Interviewer: How does a small protein persuade a surface rich in aromatic and aliphatic side chains to give up its water, without burying polar groups that have no partner? That is the problem posed by this site on a DUF4219 domain-containing protein from Hermanssonia centrifuga.

The target sequence is: MFSSLIKADMITTFTGSNYAEWNISFKSACRIAHCWGVVAGTTTKPTTRAAKIAAWETNNDQGLGFLGVSVAPHLALLKADYKKPNALRTLNIFKKFYAGSKLQANKPLCAQLNKLLALKQDAVNAGVMISNQYEAFALLWVTLLQYSNVITLVLQSKDITTITGKQIIDALLQEESLCTTSAVAGDTPPFLC

The starting minibinder, our initial parent, is: SNNLGFKYKGEVTLEFEDEPEPKSLAFRADSKAKAERIAQELAAMGVFLFDDIKSIELKITEL

The predicted pose of the binder on its target:
């Protein structure tokens, strides 16, 4: 029986400009495959009973498979990093890391980045593996329009699938150093600016 | 150094179901095809990172 394969075939391929169509077909496939609860985060991973844990992990892997197949084949590297047993827990921690933080133009960047790194470290201490690629993606999406020059430079010179969080952080700090001499509200930098 | 001559601006905007403030990324590129590819990659990354996206808008403009 090919029911899992048939469900993947019903998902419209995501192109970047068809999110509404993709989202409807993705949710429908997840519901038919009975993994929507895991994907949406409403079915939490059980802590006991090996068979229940394994069933949850199978549903989680299936949801990740639907996501990887339908979004783009070139994200296979990302899918491999993301297939860990705690994948949805990792997304929830990155959502908290990202949603609770927003870079502010009028505050020292170093202090703001250190706060984000502390949140990342909290997730790592909780046993969540965070790939270099996921860190970079999260940092890109906390970076506001005011840092568009940094984003342009990083994205022109790097394969986007190989960008690391360190590369983003280094580029952001370099941009802040170049700008701090004109209108500084904080008492950074640690050295001459 | 400054990359003068980027002819295109790309902008990717995510709107969320429960968060009123959208998230946007802006960048420049030296061709429309490159701007489109980068915008599509950023949108795909957003789908992997966030569960509650309401809409995604890609906007490519010639400067």
């Amino acid at each position: 029986m090919f029911s899992s394969l048939i469900k993947a075939d019903m998902i419209t391929t995501f192109t970047g400009s068809n999110y509404a169509e993709w989202n409807i077909s993705f949710k429908s496939a997840c519901r038919i495959a009975h993994c929507w609860g895991v994907v949406a985060g409403t079915t939490t991973k059980p802590t006991t009973r090996a068979a229940k844990i394994a069933a949850w992990e199978t549903n989680n892997d299936q949801g990740l498979g639907f996501l990887g197949v339908s979004v783009a084949p070139h994200l296979a590297l990302l899918k491999a990093d993301y297939k860990k047993p705690n994948a949805l827990r990792t997304l929830n921690i990155f959502k908290k890391f990202y949603a609770g933080s927003k870079l502010q133009a009028n505050k020292p960047l170093c202090a703001q980045l250190n706060k984000l790194l502390a949140l990342k470290q909290d997730a790592v201490n909780a046993g969540v593996m965070i790939s270099n690629q996921y860190e970079a993606f999260a940092l890109l999406w906390v970076t506001l329009l005011q840092y568009s020059n940094v984003i342009t430079l990083v994205l022109q010179s790097k394969d986007i699938t190989t960008i690391t969080g360190k590369q983003i952080i280094d580029a952001l700090l370099q941009e802040e150093s170049l700008c701090t001499t004109s209108a500084v509200a904080g008492d950074t930098p640690p050295f001459l600016c | 150094s400054n990359n003068l001559g980027f002819k295109y601006k790309g902008e990717v905007t995510l709107e969320f179901e429960d968060e009123p403030e959208p998230k946007s990324l802006a960048f420049r590129a030296d061709s429309k095809a490159k701007a489109e590819r980068i915008a599509q990659e950023l949108a795909a990354m957003g789908v992997f990172l966030f569960d509650d996206i309401k809409s995604i808008e890609l906007k490519i403009t010639e400067l």

Designer: It presents a helix, strands and loops to a largely helical site. Every structure and effect here is computed, and none is confirmed by experiment.

Interviewer: Take L42H/F48Q. In the binder's helix, Leu42 touches target Ile160, and Phe48 lies against target Leu67, Val71, Leu75 and Leu78. How does this mutant look for binding?

Designer: Very poor: predicted binding deteriorates sharply. No reliable bound arrangement emerges, so there are no new contacts to read. Both edits put polar groups where hydrocarbon met hydrocarbon, which plausibly costs desolvation with little return.

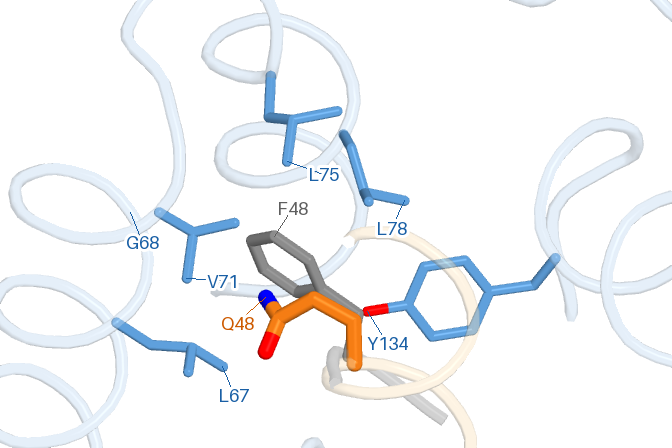
F48Q, laid onto the parent's pose near target Leu67, Val71, Leu75 and Leu78, with the old side chain gray, the new one orange and target residues blue. Here and below, any dashes link polar atoms that lie close in one sampled model; a bond that most other predictions lack is treated as absent in the text.

Interviewer: In N3P/F48L/D52N, that same Phe48 changes along with two loop residues: Asn3, which has no steady contact, and Asp52, which forms a salt bridge with target Lys95. Which way, if any, does binding move?

Designer: Upward, by prediction, and this becomes the parent. Leu48 keeps Leu67 and Val71, while Pro3 and Asn52 have no lasting target contact. Binder Leu42 gains a backbone hydrogen bond to target Trp141. A smaller nonpolar residue at 48 may let the helix settle better, but the three edits share the credit.

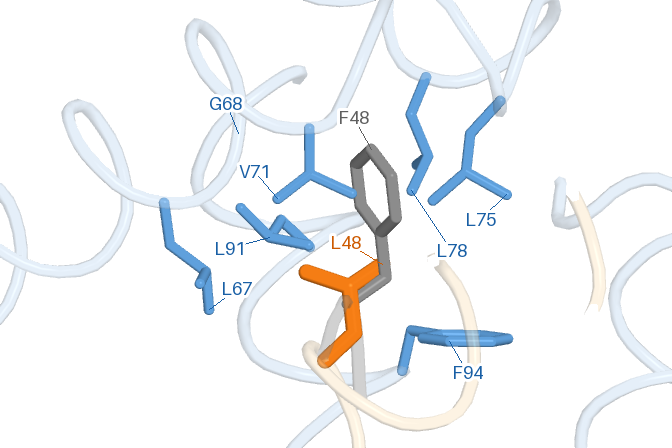
F48L beside target Leu67, Val71, Leu75 and Leu91.

Interviewer: I38F/L49F alters helix residues Ile38, now on target Ile160, and Leu49, on target Ala138 and Trp141. How would binding shift?

Designer: It is expected to weaken. Phe38 adds Phe137 and Thr161, while Phe49 turns to Phe94, Lys95 and Tyr98. The binder shifts, and its Lys23 leaves Trp141. The rings may find new neighbours at the expense of the existing fit.

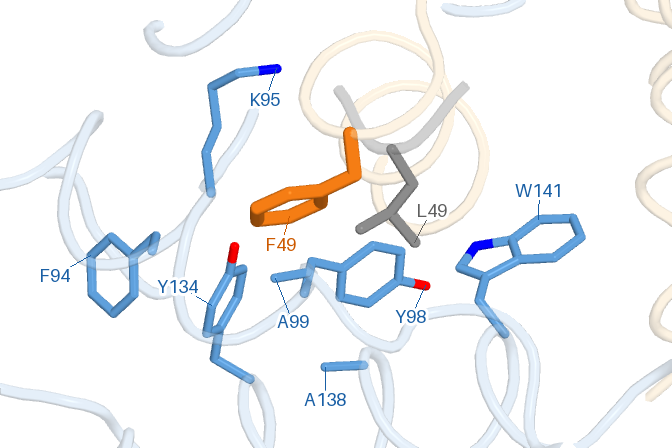
L49F among target Phe94, Lys95, Tyr98, Ala138 and Trp141.

Interviewer: For K34Y/L42M, helix residue Lys34 has no steady contact in this parent, while Leu42 rests on target Phe137 and makes that backbone bond. Describe the mutant's binding beside the parent's.

Designer: It is modelled as weaker. Tyr34 touches Gln156 and hydrogen-bonds to the backbone of target Leu155. Met42 keeps leucine's interactions and adds Leu140. These gains don't explain the decline.

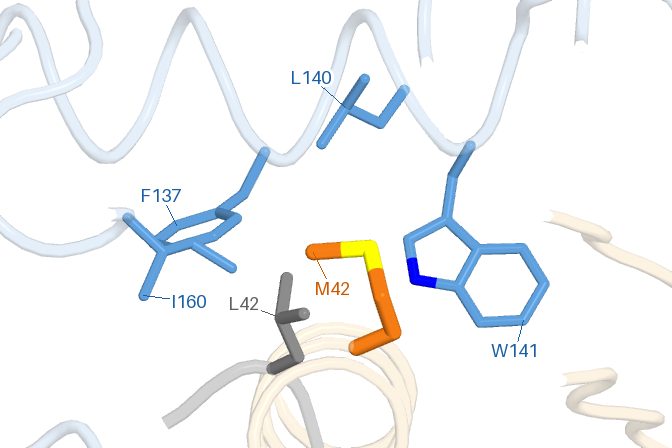
L42M near target Phe137, Leu140 and Trp141.

Interviewer: Consider F6W/V12F/V47E. Loop residue Phe6 grazes target Gln156, strand residue Val12 touches Trp141, and helix residue Val47 sits against target Phe14, Tyr19 and Trp22. Is affinity gained or lost?

Designer: Predicted affinity falls steeply. Trp6 reaches Gln156, Lys158 and Asp159, and Phe12 stays on Trp141, but Glu47 abandons the aromatic cluster and the binder moves. I suspect the carboxylate most, since it is costly to bury among rings.

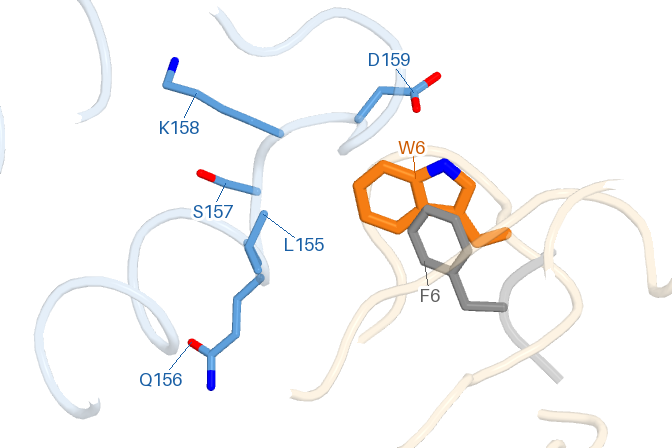
F6W alongside target Gln156, Lys158 and Asp159.

Interviewer: In K23R/F50N/I56V, strand residue Lys23 and loop residue Phe50 both touch target Trp141, and strand residue Ile56 touches Phe14 and Tyr19. Would this be preferred over the parent?

Designer: No, the parent is predicted to bind better. Arg23 keeps Trp141, meets Lys102 and hydrogen-bonds to the backbone of Ala99. However, Asn50 and binder Leu49 lose Trp141, and Val56 loses Phe14. The lost nonpolar packing may outweigh the new bond.

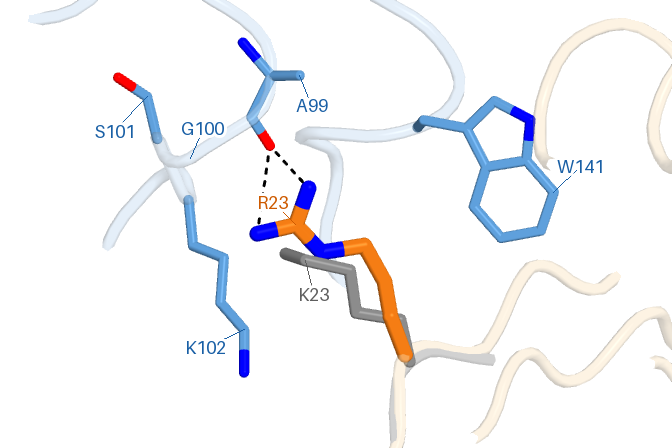
K23R near target Ala99, Lys102 and Trp141, with the old binder laid onto the new pose.

Interviewer: L14F/L25Y changes the binder's strands, where Leu14 contacts target Trp141 and Leu25 contacts both Leu140 and Trp141. What is the outlook?

Designer: Computed binding deteriorates badly. Both rings keep those partners, and Tyr25 hydrogen-bonds to the Trp141 backbone. Yet the pose changes, and binder Val12 and the Leu42 backbone both let go of Trp141. The added bulk may crowd the residues around this tryptophan.

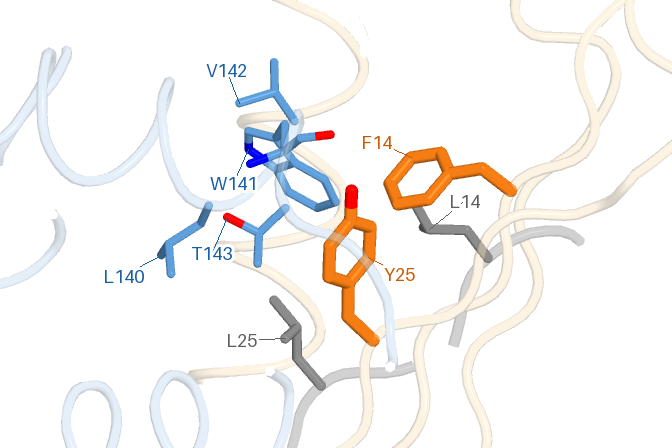
L14F/L25Y beside target Leu140 and Trp141.

Interviewer: F6W/L25V revisits binder Phe6, at the fringe of Gln156, and Leu25, on Leu140 and Trp141. In what direction does binding go?

Designer: It stays about level in the prediction, and the parent remains. Trp6 contacts target Thr152, Leu153 and Gln156. Val25 gives up Leu140, but binder Leu42 picks it up, perhaps compensating. This also suggests that F6W alone doesn't account for the earlier steep fall.

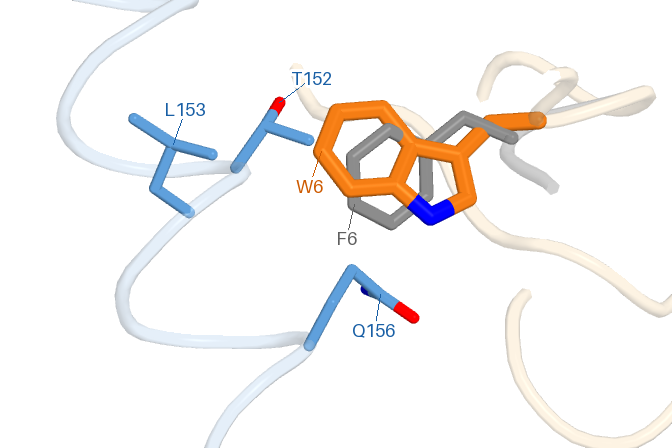
F6W near target Thr152, Leu153 and Gln156, with the old binder laid onto the new pose.

Interviewer: With G5N/A44G, loop residue Gly5 has no steady contact, and helix residue Ala44 touches target Phe14. What happens to binding?

Designer: It is predicted to weaken. Neither new residue holds a target contact, and the binder shifts. Glycine removes the methyl group that met Phe14 and generally destabilizes helices, so either effect could contribute.

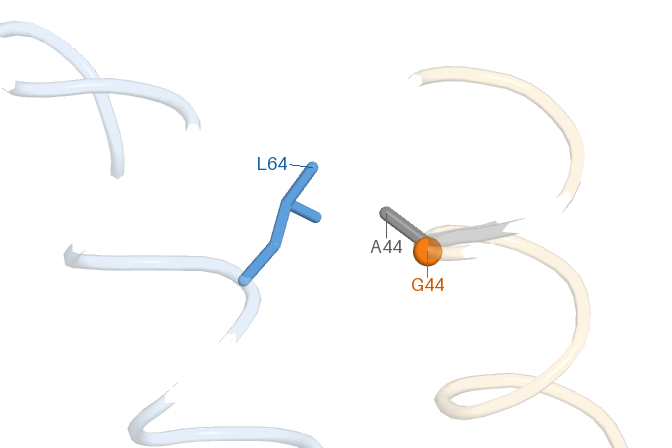
A44G near target Leu64, with the old binder laid onto the new pose.

Interviewer: Q40D/L49W replaces helix residues Gln40, which brushes target Thr15, and Leu49, on Ala138 and Trp141. How does it compare with the parent?

Designer: It binds far more weakly in the model. Asp40 rests on Thr15, and Trp49 meets Phe94, Tyr98, Tyr134 and Ala138. Both position 49 and binder Lys23 lose Trp141, as with the phenylalanine mutant, suggesting that a ring here disturbs that packing.

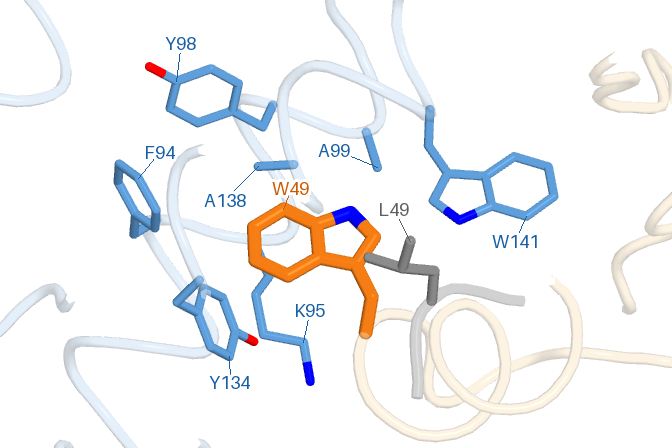
L49W among target Phe94, Tyr98, Tyr134, Ala138 and Trp141.

Interviewer: L49A/L58Y shrinks that leucine and enlarges strand residue Leu58, which lies on target Gly16. Does it gain or lose affinity?

Designer: It loses a great deal of predicted affinity. Ala49 only skims Lys95 and Tyr134, and Tyr58 moves to Ser17. The binder repositions, again taking Lys23 off Trp141. Alanine may be too short for a space that leucine fills, though Tyr58 could share the blame.

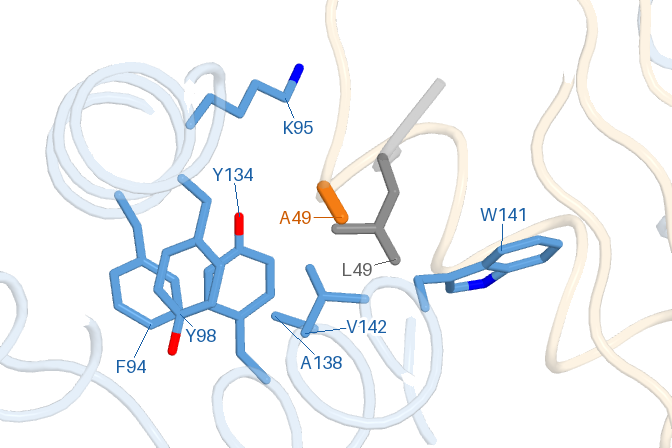
L49A near target Lys95, Tyr134, Ala138 and Trp141.

Interviewer: L25F/L42F/V47A changes Leu25 on target Leu140 and Trp141, Leu42 on Phe137, and Val47 on the aromatic cluster. Is mutant or parent favored?

Designer: The parent, by a wide predicted margin. Both new rings contact Leu140, Trp141 and Leu155, but Ala47 loses Trp22, the pose shifts, and binder Leu49 leaves Trp141. Overfilling one patch while underfilling another is a plausible reading.

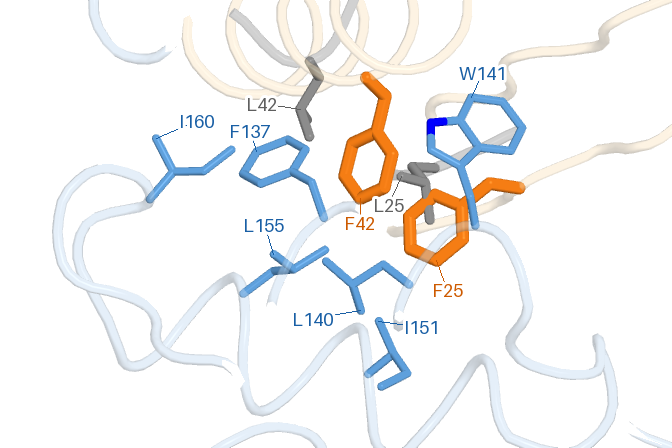
L25F/L42F among target Phe137, Leu140, Trp141 and Leu155.

Interviewer: In S24I/G46A, strand residue Ser24 and helix residue Gly46 each make only glancing contact with target Trp141. How does that look?

Designer: Unremarkable, with predicted binding essentially unchanged, so the parent stays. Ile24 meets Leu145, Ala46 rests on Trp141, and binder Arg37 pairs with target Asp159. The additions seem tolerated without offering a net benefit.

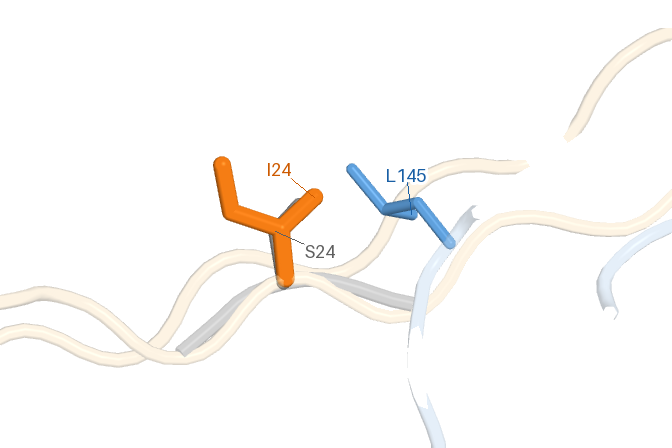
S24I beside target Leu145, with the old binder laid onto the new pose.

Interviewer: A43Q/L49F swaps helix residues Ala43, against target Phe14, and Leu49, against Ala138 and Trp141. Where does binding head?

Designer: Sharply downward, according to the prediction. Gln43 trades Phe14 for Leu67 and a hydrogen bond to the backbone of target Val39. Phe49 spreads across residues including Phe94, Tyr98 and Phe137 but misses Trp141, and the Leu42 backbone bond disappears. Again, broader contact doesn't seem to replace the original fit.

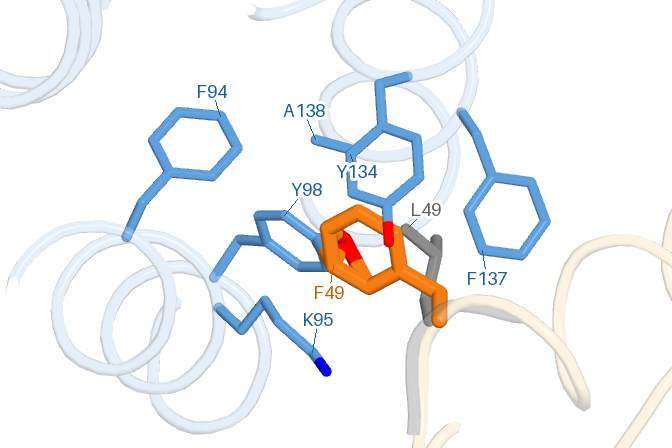
L49F near target Phe94, Tyr98, Phe137 and Ala138, with the old binder laid onto the new pose.

Interviewer: L25V/L42F makes Leu25, on target Leu140 and Trp141, smaller, and Leu42, on Phe137, larger. How would binding respond?

Designer: It is expected to weaken. Phe42 adds Leu140, Trp141 and Ile160, while Val25 retains only faint contacts as the binder shifts. Valine was tolerated alongside Leu42, so I suspect the ring or this particular pairing.

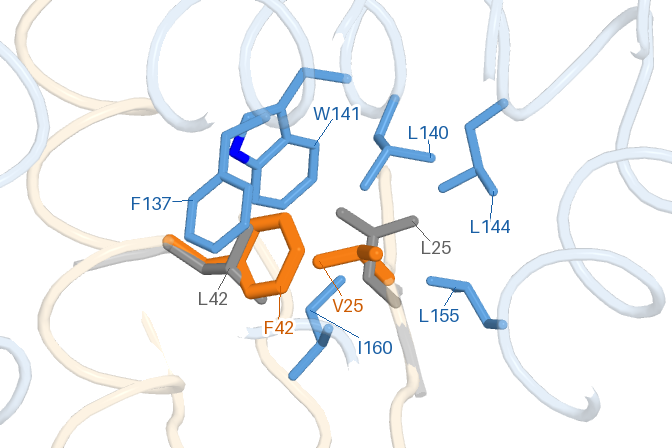
L25V/L42F near target Phe137, Leu140, Trp141 and Ile160.

Interviewer: E41L/L42F changes Leu42, on target Phe137, together with its helix neighbour Glu41, on target His74. Describe its binding against the parent's.

Designer: Probably weaker, though this prediction is less certain. Leu41 moves to Leu75 and Phe137, and Phe42 again adds Leu140, Trp141 and Ile160. The contacts show no clear cause, but no mutant carrying Phe42 has matched the parent.

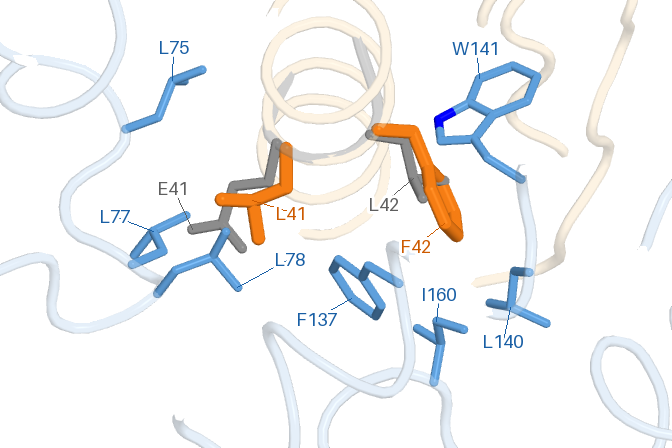
E41L/L42F among target Leu75, Phe137, Leu140, Trp141 and Ile160.

Interviewer: E41D/L48Q shortens Glu41, on target His74, and replaces Leu48, on Leu67 and Val71. Does affinity rise or fall?

Designer: Predicted affinity falls. Asp41 touches Ile160 instead, and Gln48 retains only Val71. Both mutants with glutamine at 48 fare worse, consistent with an amide suiting this aliphatic patch poorly, though neither isolates it.

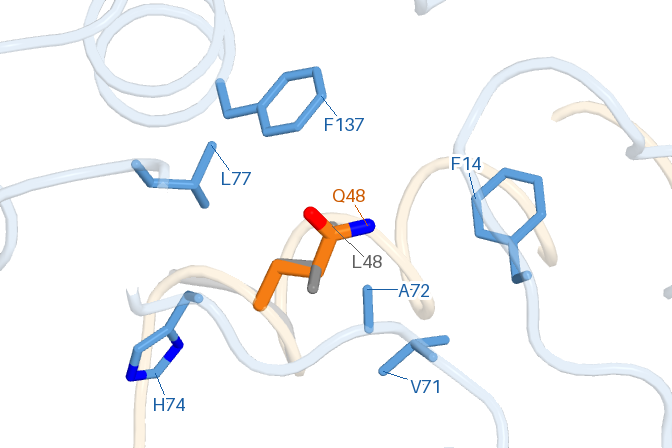
L48Q near target Val71 and His74, with the old binder laid onto the new pose.

Interviewer: K9R/D30S changes strand residue Lys9 and loop residue Asp30, neither in steady contact with the target. Would it be preferred over the parent?

Designer: Yes, it is predicted to bind better, and it becomes the parent. Neither new residue holds a target contact, yet the pose adjusts: binder Leu25 gains Leu144 and Gln40 settles on Thr15, while Asp51 loses its salt bridge to target Lys95. The effect is presumably indirect, perhaps through the binder's conformation or charge.

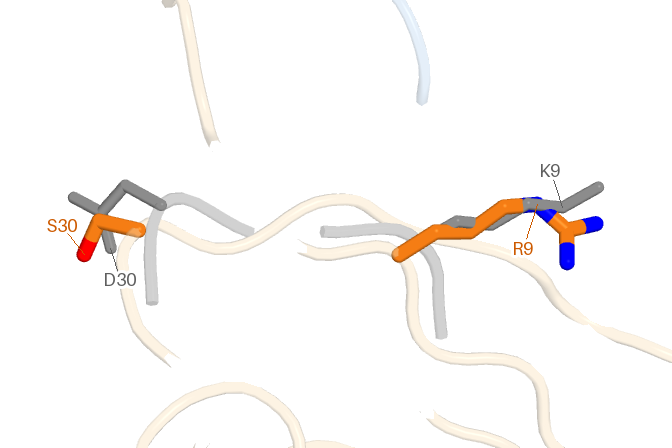
K9R/D30S, with no target residue close enough to be drawn.

Interviewer: Which design is best overall?

Designer: The one carrying N3P/K9R/D30S/F48L/D52N, with a confidently modelled interface and far better predicted binding than the start.

Its sequence is: SNPLGFKYRGEVTLEFEDEPEPKSLAFRASSKAKAERIAQELAAMGVLLFDNIKSIELKITEL

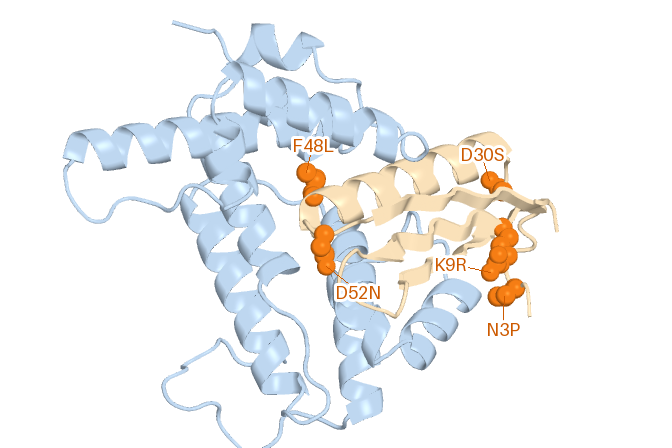
The final complex, with the target pale blue, the binder pale orange and the side chains that differ from the start as orange spheres.

Interviewer: What does this target want from a binder?

Designer: The predictions favor close nonpolar packing in three areas. Target Trp141 is surrounded by binder Val12, Leu14, Lys23, Leu25, Met45, Leu49 and Phe50, and hydrogen-bonded to the backbone of Leu42. Target Phe14, Tyr19 and Trp22 take Val47, supported by small alanines at 43 and 44 and by Ile53 and Ile56. The patch around target Leu67 and Val71 takes leucine at 48.

Since the edits come in groups, these preferences are inferences. They favor keeping leucine at 42 and 49 and medium-sized aliphatic side chains at 25, 47 and 48. They argue against rings at 25, 42 or 49, polar groups at 47 or 48, and trimming 47 or 49 to alanine. Above all, they disfavor extra contacts that come at the cost of the fit around Trp141.